The target was a DUF6455 domain-containing protein from Aliiroseovarius, possibly a single domain of it. The binding site was a mostly helical surface where exposed hydrophobic side chains lay among acidic ones.

Target sequence: MKDTIRQGFAYHADLVERMAATQGLNLTEELEAGRISFTGLDDAVHRCMQCSDPEGCQLWLDNHEGGSHSSPEICQNRGLFKRLG

Starting binder, a 92-residue miniprotein: QSPRLGLLTMLAIEEDWDYALKIAKKYKKVLEKKEGEEPEEARELLEEFIKKVKEEHDDEEAIEEIIKIAEEAMEAIDEYEEEQKKKKKKKN

This is the structural model for those sequences.
């Protein structure tokens, strides 16, 4: 079991928001439009908490600040971003 | 669908106050554009949350009160979303 204490909800919420941004999605705008619900965002963060390699995700994000057409294969929110995108 | 704690509640439990404020302010802003008693209640609770977090909260009673407010705000948001589900059924 790896340390999940250092990687709490704030860490994963930031990863979710950043991953959406690389695909051209602003989650605040998606909330305002009703394309994602507040509960849906909570679920997305909880799914991200289940990721087996969050540090790899963070490195991937650091290398894709200019954007990407898709999320990494391992991303637990890949389906969500496809639906919104 | 309620056994999970909402994001704001979990952030308050973890005492990640900077991120909790970010989230509370974001949710309040989104809800300001929404009509009805449920989003109004949620906005008021989010405003109360923001005020309490900005005050001194290094004792256990203050932290417990802030967590309770976060729970109430997230419950109000849940009620709002249940009402939105009724509206979506009419649009399908």
């Amino acid at each position: 079991m790896k340390d999940t204490i250092r990687q709490g909800f704030a860490y994963h919420a930031d990863l979710v928001e950043r991953m959406a941004a690389t695909q051209g999605l602003n989650l605040t705008e998606e909330l305002e439009a009703g394309r994602i619900s507040f509960t849906g965002l909570d679920d997305a963060v909880h799914r991200c908490m289940q990721c087996s390699d969050p540090e790899g995700c963070q490195l991937w994000l650091d290398n894709h600040e200019g954007g990407s057409h898709s999320s990494p294969e391992i991303c637990q929110n890949r389906g969500l971003f496809k639906r919104l995108g | 669908q309620s056994p999970r704690l909402g994001l704001l509640t979990m952030l308050a439990i973890e005492e990640d106050w900077d991120y909790a404020l970010k989230i509370a302010k974001k949710y309040k802003k989104v809800l300001e554009k929404k009509e009805g008693e449920e989003p109004e209640e949620a906005r008021e609770l989010l405003e109360e949350f923001i005020k309490k977090v900005k005050e001194e909260h290094d004792d256990e009673e203050a932290i417990e009160e802030i967590i309770k407010i976060a729970e109430e705000a997230m419950e109000a948001i849940d009620e709002y979303e249940e009402e939105q589900k009724k509206k979506k059924k009419k649009k399908n």

All structures and binding outcomes here were computed, not measured.

The first mutant combined binder Glu14 to Lys and Glu81 to Lys. These glutamates had hydrogen-bonded to the target backbone, the first at Phe9, the second at Phe38 and Thr39. The predicted grip was greatly loosened. No reliable pose emerged, perhaps because lysine cannot accept hydrogen bonds as a carboxylate does.

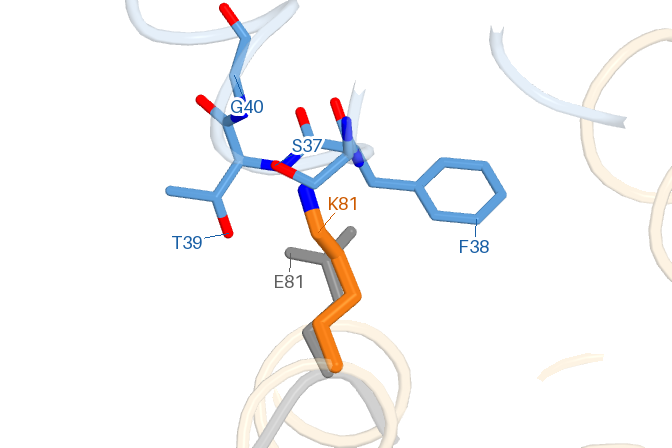
Glu81 to Lys overlaid on the earlier pose near target Ser37, Phe38 and Thr39, with the old side chain gray, the new orange and the target blue. Only one of the repeated predictions is pictured each time, with dashes for its possible hydrogen bonds; the text goes by what most predictions agree on, which may be fewer bonds.

Val30 to Tyr, Ile77 to Met and Glu81 to Ser changed three binder residues touching target Phe38; the valine also met target Leu31 and Glu32. Predicted affinity fell far below that of the current lead, still the starting design. Tyrosine and methionine kept those contacts, but serine only grazed target Thr39. Lost hydrogen bonds or a crowding tyrosine could explain it.

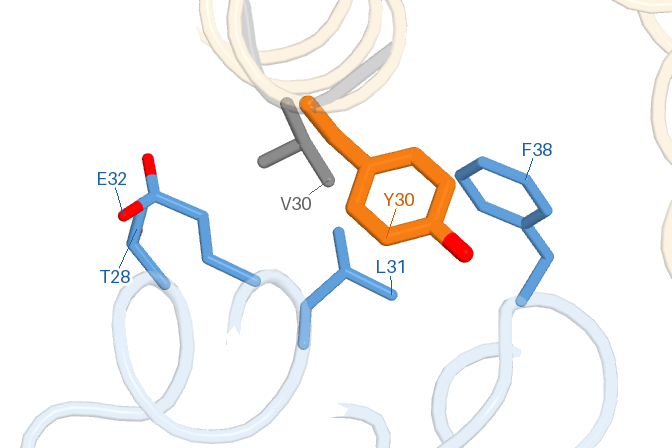
Val30 to Tyr beside target Leu31, Glu32 and Phe38.

Leu5 to Pro and Glu81 to Asp altered a binder residue with a backbone hydrogen bond to target His46 and the acid bonded to target Phe38 and Thr39. With both adopted, the target was predicted to be held more tightly, and this became the current lead. Proline barely reached the histidine, while aspartate kept the hydrogen bonds. A stiffer loop or a less flexible acid may have helped.

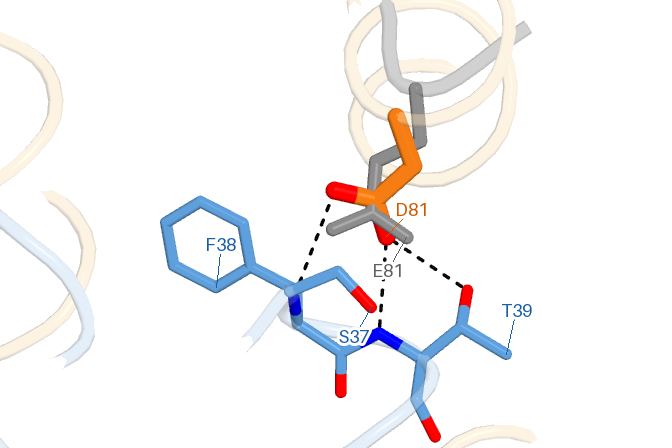
Glu81 to Asp beside target Ser37, Phe38 and Thr39.

The binder was next altered by Arg4 to Lys and Glu14 to Lys. The arginine had paired with target Asp43 and rested on His46; the glutamate had bonded to target Phe9. The modelled grip loosened. Both lysines merely brushed the target, suggesting that positive charge alone could not replace either interaction.

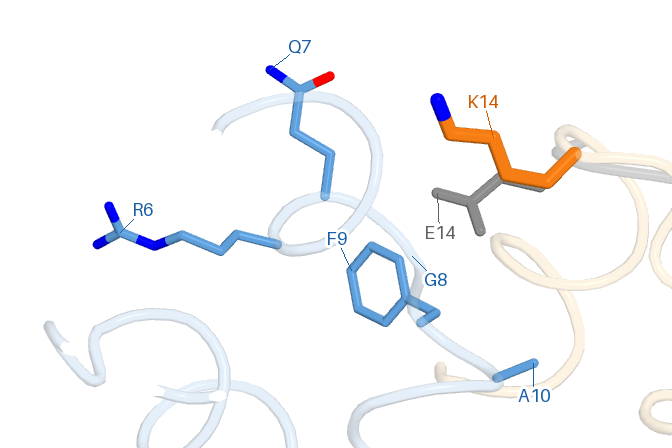
Glu14 to Lys near target Gln7, Gly8 and Phe9.

Met10 to Ala, Tyr27 to Phe and Asp81 to Ala trimmed binder side chains touching, respectively, target Phe9, target Leu31, Phe38 and Leu41, and target Phe38 and Thr39. Predicted affinity diminished sharply. The first two kept most contacts, but Ala81 could form no side-chain hydrogen bonds, a plausible cause.

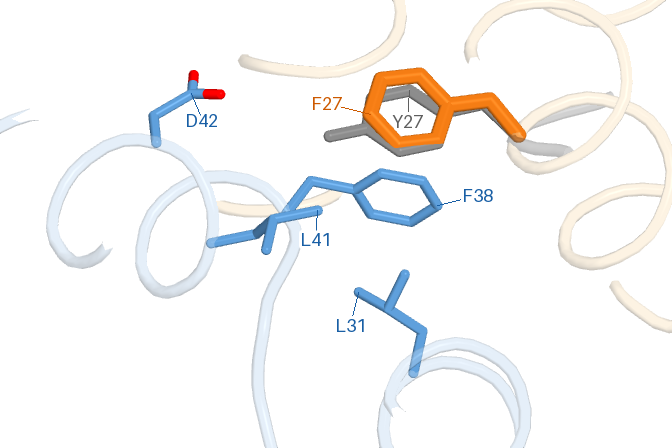
Tyr27 to Phe among target Leu31, Phe38, Leu41 and Asp42.

Another mutant carried binder Arg4 to Lys, Leu31 to Tyr and Lys33 to Tyr. The originals had engaged target Asp43 and His46, Phe38, and Glu32, respectively. These mutations were expected to hold the target far more weakly. Without a dependable pose, losing the salt bridge to target Glu32 was only one possible explanation.

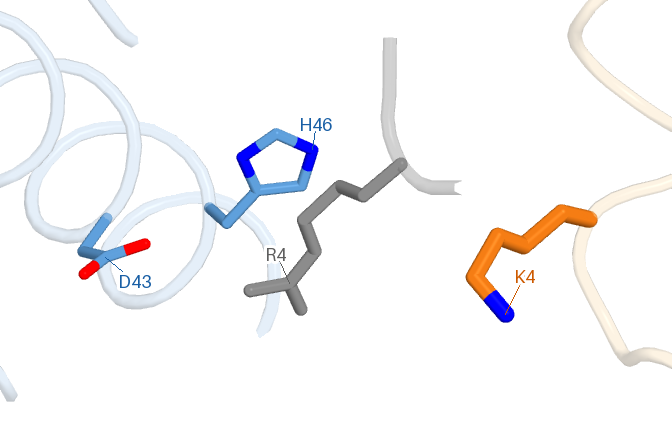
Arg4 to Lys overlaid on the earlier pose near target Asp43 and His46.

Lys26 to Asn and Val30 to Arg replaced the binder's salt bridge partner for target Glu17 and its valine against target Leu31, Glu32 and Phe38. The computed grip slackened greatly. Asparagine lost the bridge. Arginine added a hydrogen bond to the backbone of target Leu31, but binder Lys33 and Lys34 lost contacts with target Glu32, possibly displaced by its bulk.

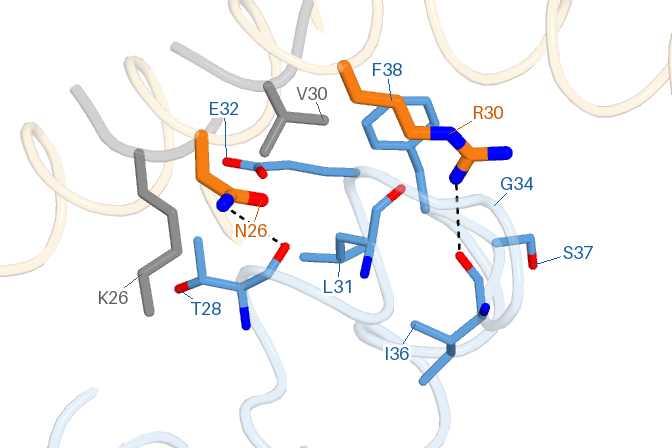
Val30 to Arg and Lys26 to Asn near target Thr28, Leu31, Glu32 and Phe38.

Arg4 to Leu, Glu38 to Tyr and Asp78 to Arg came together. In the binder, Arg4 had engaged target Asp43 and His46, Glu38 had no stable partner, and Asp78 grazed target Thr39. Predicted affinity improved, making this the current lead. Leucine lay against target His46, tyrosine reached target Phe38, and Arg78 remained marginal. Binder Leu7 also gained packing on target Asp42. Added nonpolar contact may have outweighed the lost salt bridge, though no mutation was tested alone.

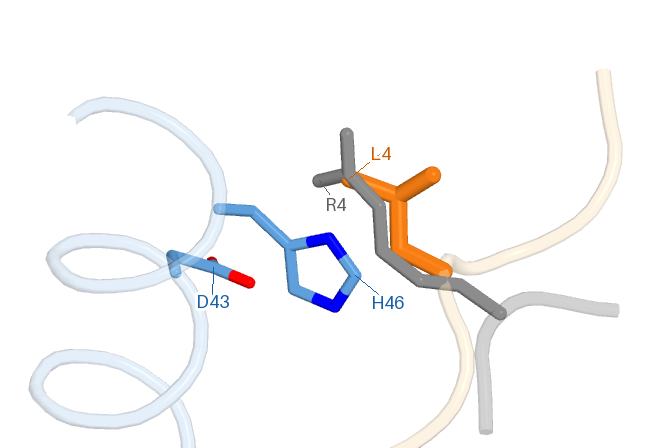
Arg4 to Leu near target Asp43 and His46.

Glu14 to Asp, Tyr19 to Phe and Tyr38 to Phe followed. Binder Glu14 had bonded to target Phe9, Tyr19 had covered target Ala10 and Ala13 and bonded to the Asp14 backbone, and Tyr38 had touched target Phe38. The resulting hold was predicted to be weaker. Phe19 still packed, but both hydrogen bonds vanished, as did the contact from binder position 38. Even conservative changes apparently cost necessary reach or hydroxyls.

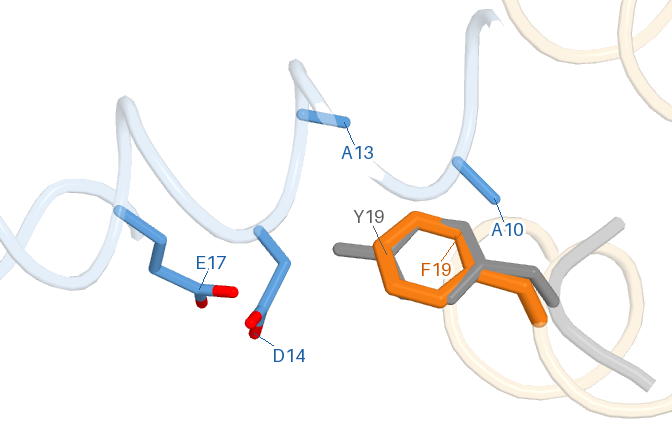
Tyr19 to Phe beside target Ala10, Ala13 and Asp14.

The binder then received Asp16 to Phe, Tyr19 to Arg and Val30 to Leu. Asp16 had skimmed target Ala10, Tyr19 had covered the target alanines, and Val30 had met target Leu31, Glu32 and Phe38. The modelled grip was much looser. Phenylalanine and leucine gained contacts, but arginine scarcely touched the alanines, and binder Leu7 lost much of its packing, suggesting a shifted fit.

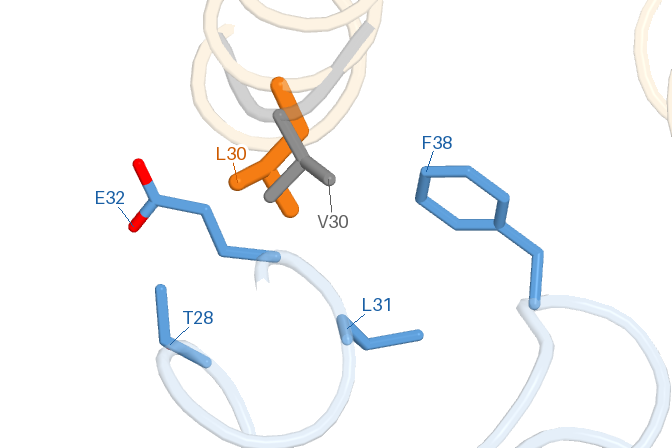
Val30 to Leu among target Thr28, Leu31, Glu32 and Phe38.

Leu4 to Tyr and Val30 to Phe placed rings where the binder had touched target His46 and target Leu31, Glu32 and Phe38. Predicted affinity dropped steeply. Tyrosine found no lasting contact, and binder Pro5 and Leu7 lost interactions. Phenylalanine kept the valine's partners, yet every enlargement at position 30 had accompanied a large decline, hinting at limited room.

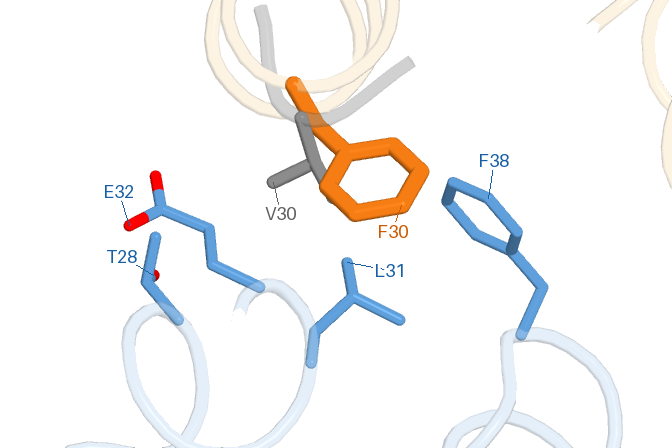
Val30 to Phe beside target Leu31, Glu32 and Phe38.

Tyr19 to Ala and Lys52 to Tyr changed the binder ring over target Ala10 and Ala13 and a lysine with no steady target contact. Together they were expected to hold the target more weakly. Tyr52 stayed uninvolved, Ala19 hardly reached target Ala10, and binder Lys22 lost its bridge to target Glu17. Removing the ring was the likelier cause.

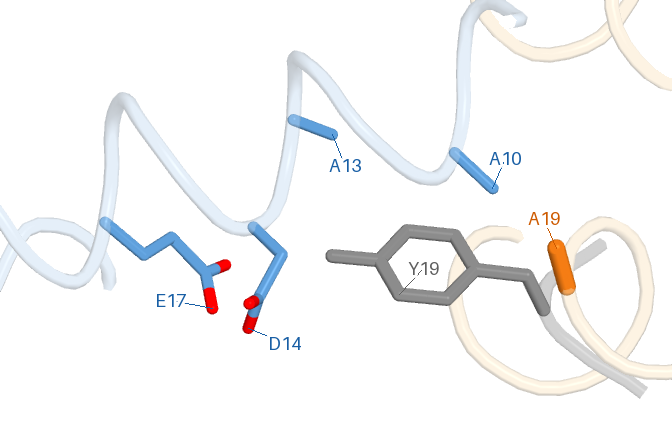
Tyr19 to Ala near target Ala10, Ala13, Asp14 and Glu17.

Leu11 to Ile, Leu31 to Phe and Lys89 to Ala altered binder leucines resting on target Phe9 and Ala10 and on target Phe38, plus a lysine without stable contacts. The predicted grip loosened greatly. Both leucine replacements kept their partners, but binder Tyr38 left target Phe38, and binder Leu7 and Tyr27 lost interactions with target Asp42. The new shapes may have disturbed their neighbors.

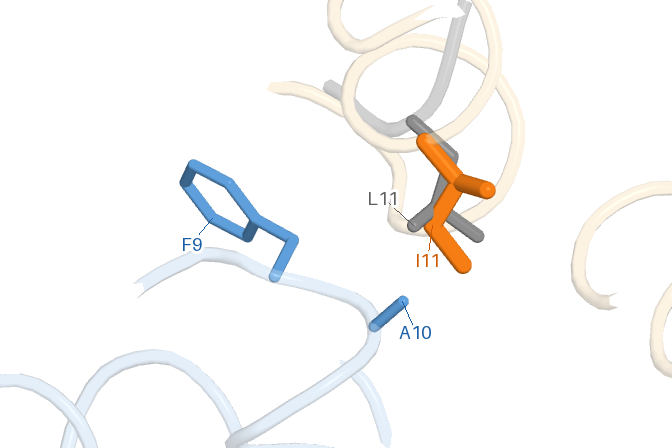
Leu11 to Ile beside target Phe9 and Ala10.

Glu15 to Gly, at a binder loop position without steady contacts, was paired with Leu31 to Phe, at the leucine against target Phe38. Computed affinity diminished versus the current lead. The new ring touched target Phe38, but binder Tyr38 again lost it, suggesting competition for space.

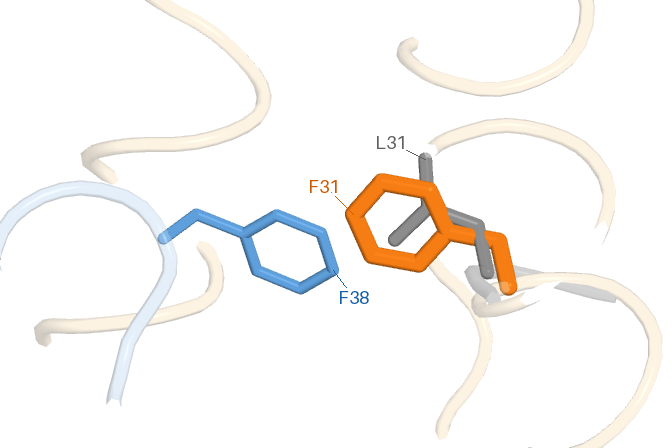
Leu31 to Phe beside target Phe38.

Leu11 to Ile, at the binder leucine on target Phe9 and Ala10, was combined with Glu79 to Lys, which changed a residue with no regular partner. The hold was predicted to weaken. Isoleucine kept both contacts, although binder Leu7 and Tyr27 lost interactions with target Asp42. The local contacts did not explain the decline.

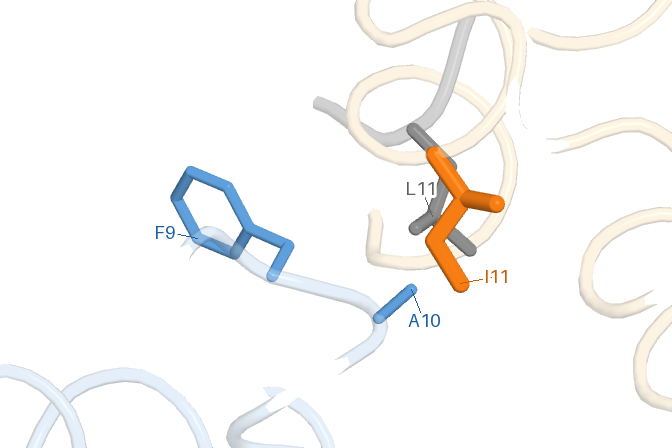
Leu11 to Ile against target Phe9 and Ala10.

Met10 to Leu, Tyr19 to Leu and Asp81 to Trp altered the binder's contacts with target Phe9, target Ala10, Ala13 and Asp14, and target Ser37 and Thr39, respectively. The modelled grip was far looser. No trustworthy pose was found; removing two hydrogen-bonding groups at once may have contributed.

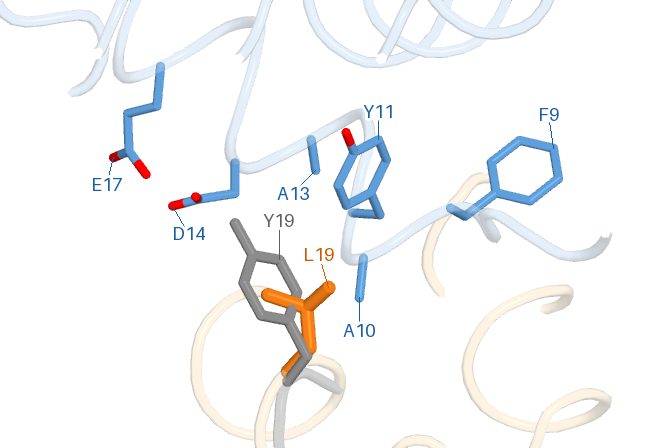
Tyr19 to Leu overlaid on the earlier pose near target Ala10, Ala13 and Asp14.

Leu31 to Ile and Asp81 to Leu changed the binder leucine on target Phe38 and the acid bonded to target Thr39. Predicted affinity declined. Both replacements packed against those same residues, but Leu81 made no hydrogen bonds, suggesting that a similar shape could not substitute for a carboxylate.

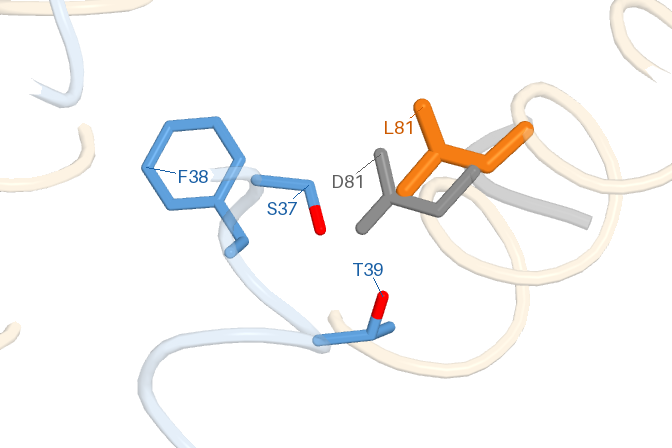
Asp81 to Leu near target Ser37, Phe38 and Thr39.

Lys26 to Ile and Tyr38 to Asp replaced the binder residues paired with target Glu17 and Phe38. With these adopted, the target was expected to be held far more weakly. Isoleucine settled on target Thr28 and aspartate found no steady partner. Losing both the salt bridge and the aromatic contact probably mattered.

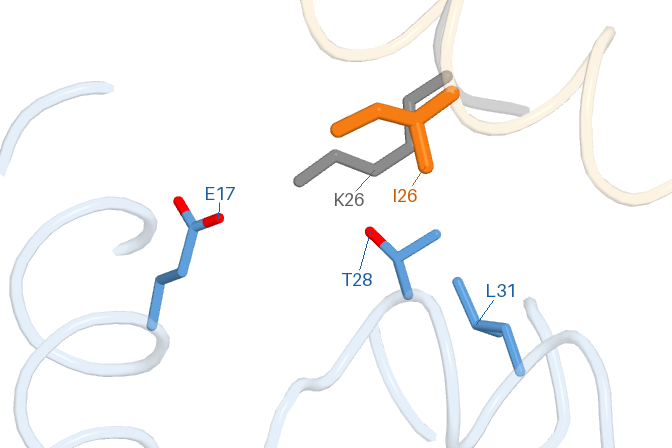
Lys26 to Ile near target Glu17, Thr28 and Leu31.

The best design overall carried Arg4 to Leu, Leu5 to Pro, Glu38 to Tyr, Asp78 to Arg and Glu81 to Asp. It was predicted to bind better than the start, with a confidently modelled interface.

Final sequence: QSPLPGLLTMLAIEEDWDYALKIAKKYKKVLEKKEGEYPEEARELLEEFIKKVKEEHDDEEAIEEIIKIAEEAMEAIREYDEEQKKKKKKKN

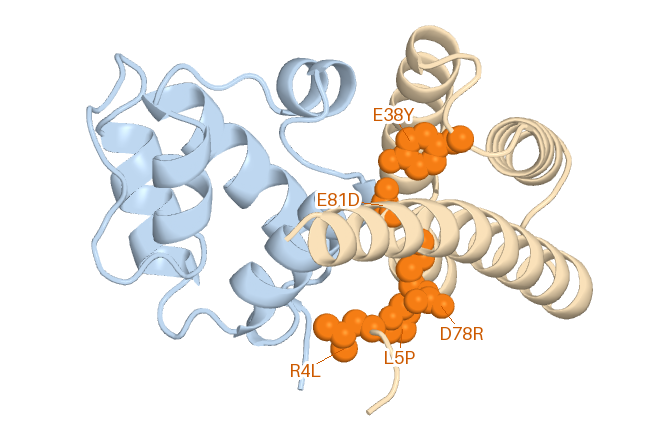
The final complex, with the target pale blue, the binder pale orange and the mutated side chains as orange spheres.

Since mutations always came in groups, individual preferences remained inferences. The predictions favored nonpolar cover for two target patches: binder Leu7, Met10 and Leu11 around target Phe9, and binder Tyr27, Val30, Leu31, Tyr38 and Ile77 around target Phe38. Binder Tyr19 supplied both a ring for the target alanines and a hydrogen bond, while Leu4 and Pro5 met target His46.

Around these patches, they favored binder acids for hydrogen bonding, Glu14 at target Phe9 and Asp81 at target Thr39, and binder lysines for salt bridges, Lys22 and Lys26 with target Glu17 and Lys33 with target Glu32. They argued against enlarging binder Val30, reshaping Leu11 or Leu31, replacing Tyr19 or Lys26, shortening or reversing the charge of Glu14, and removing the carboxylate at position 81.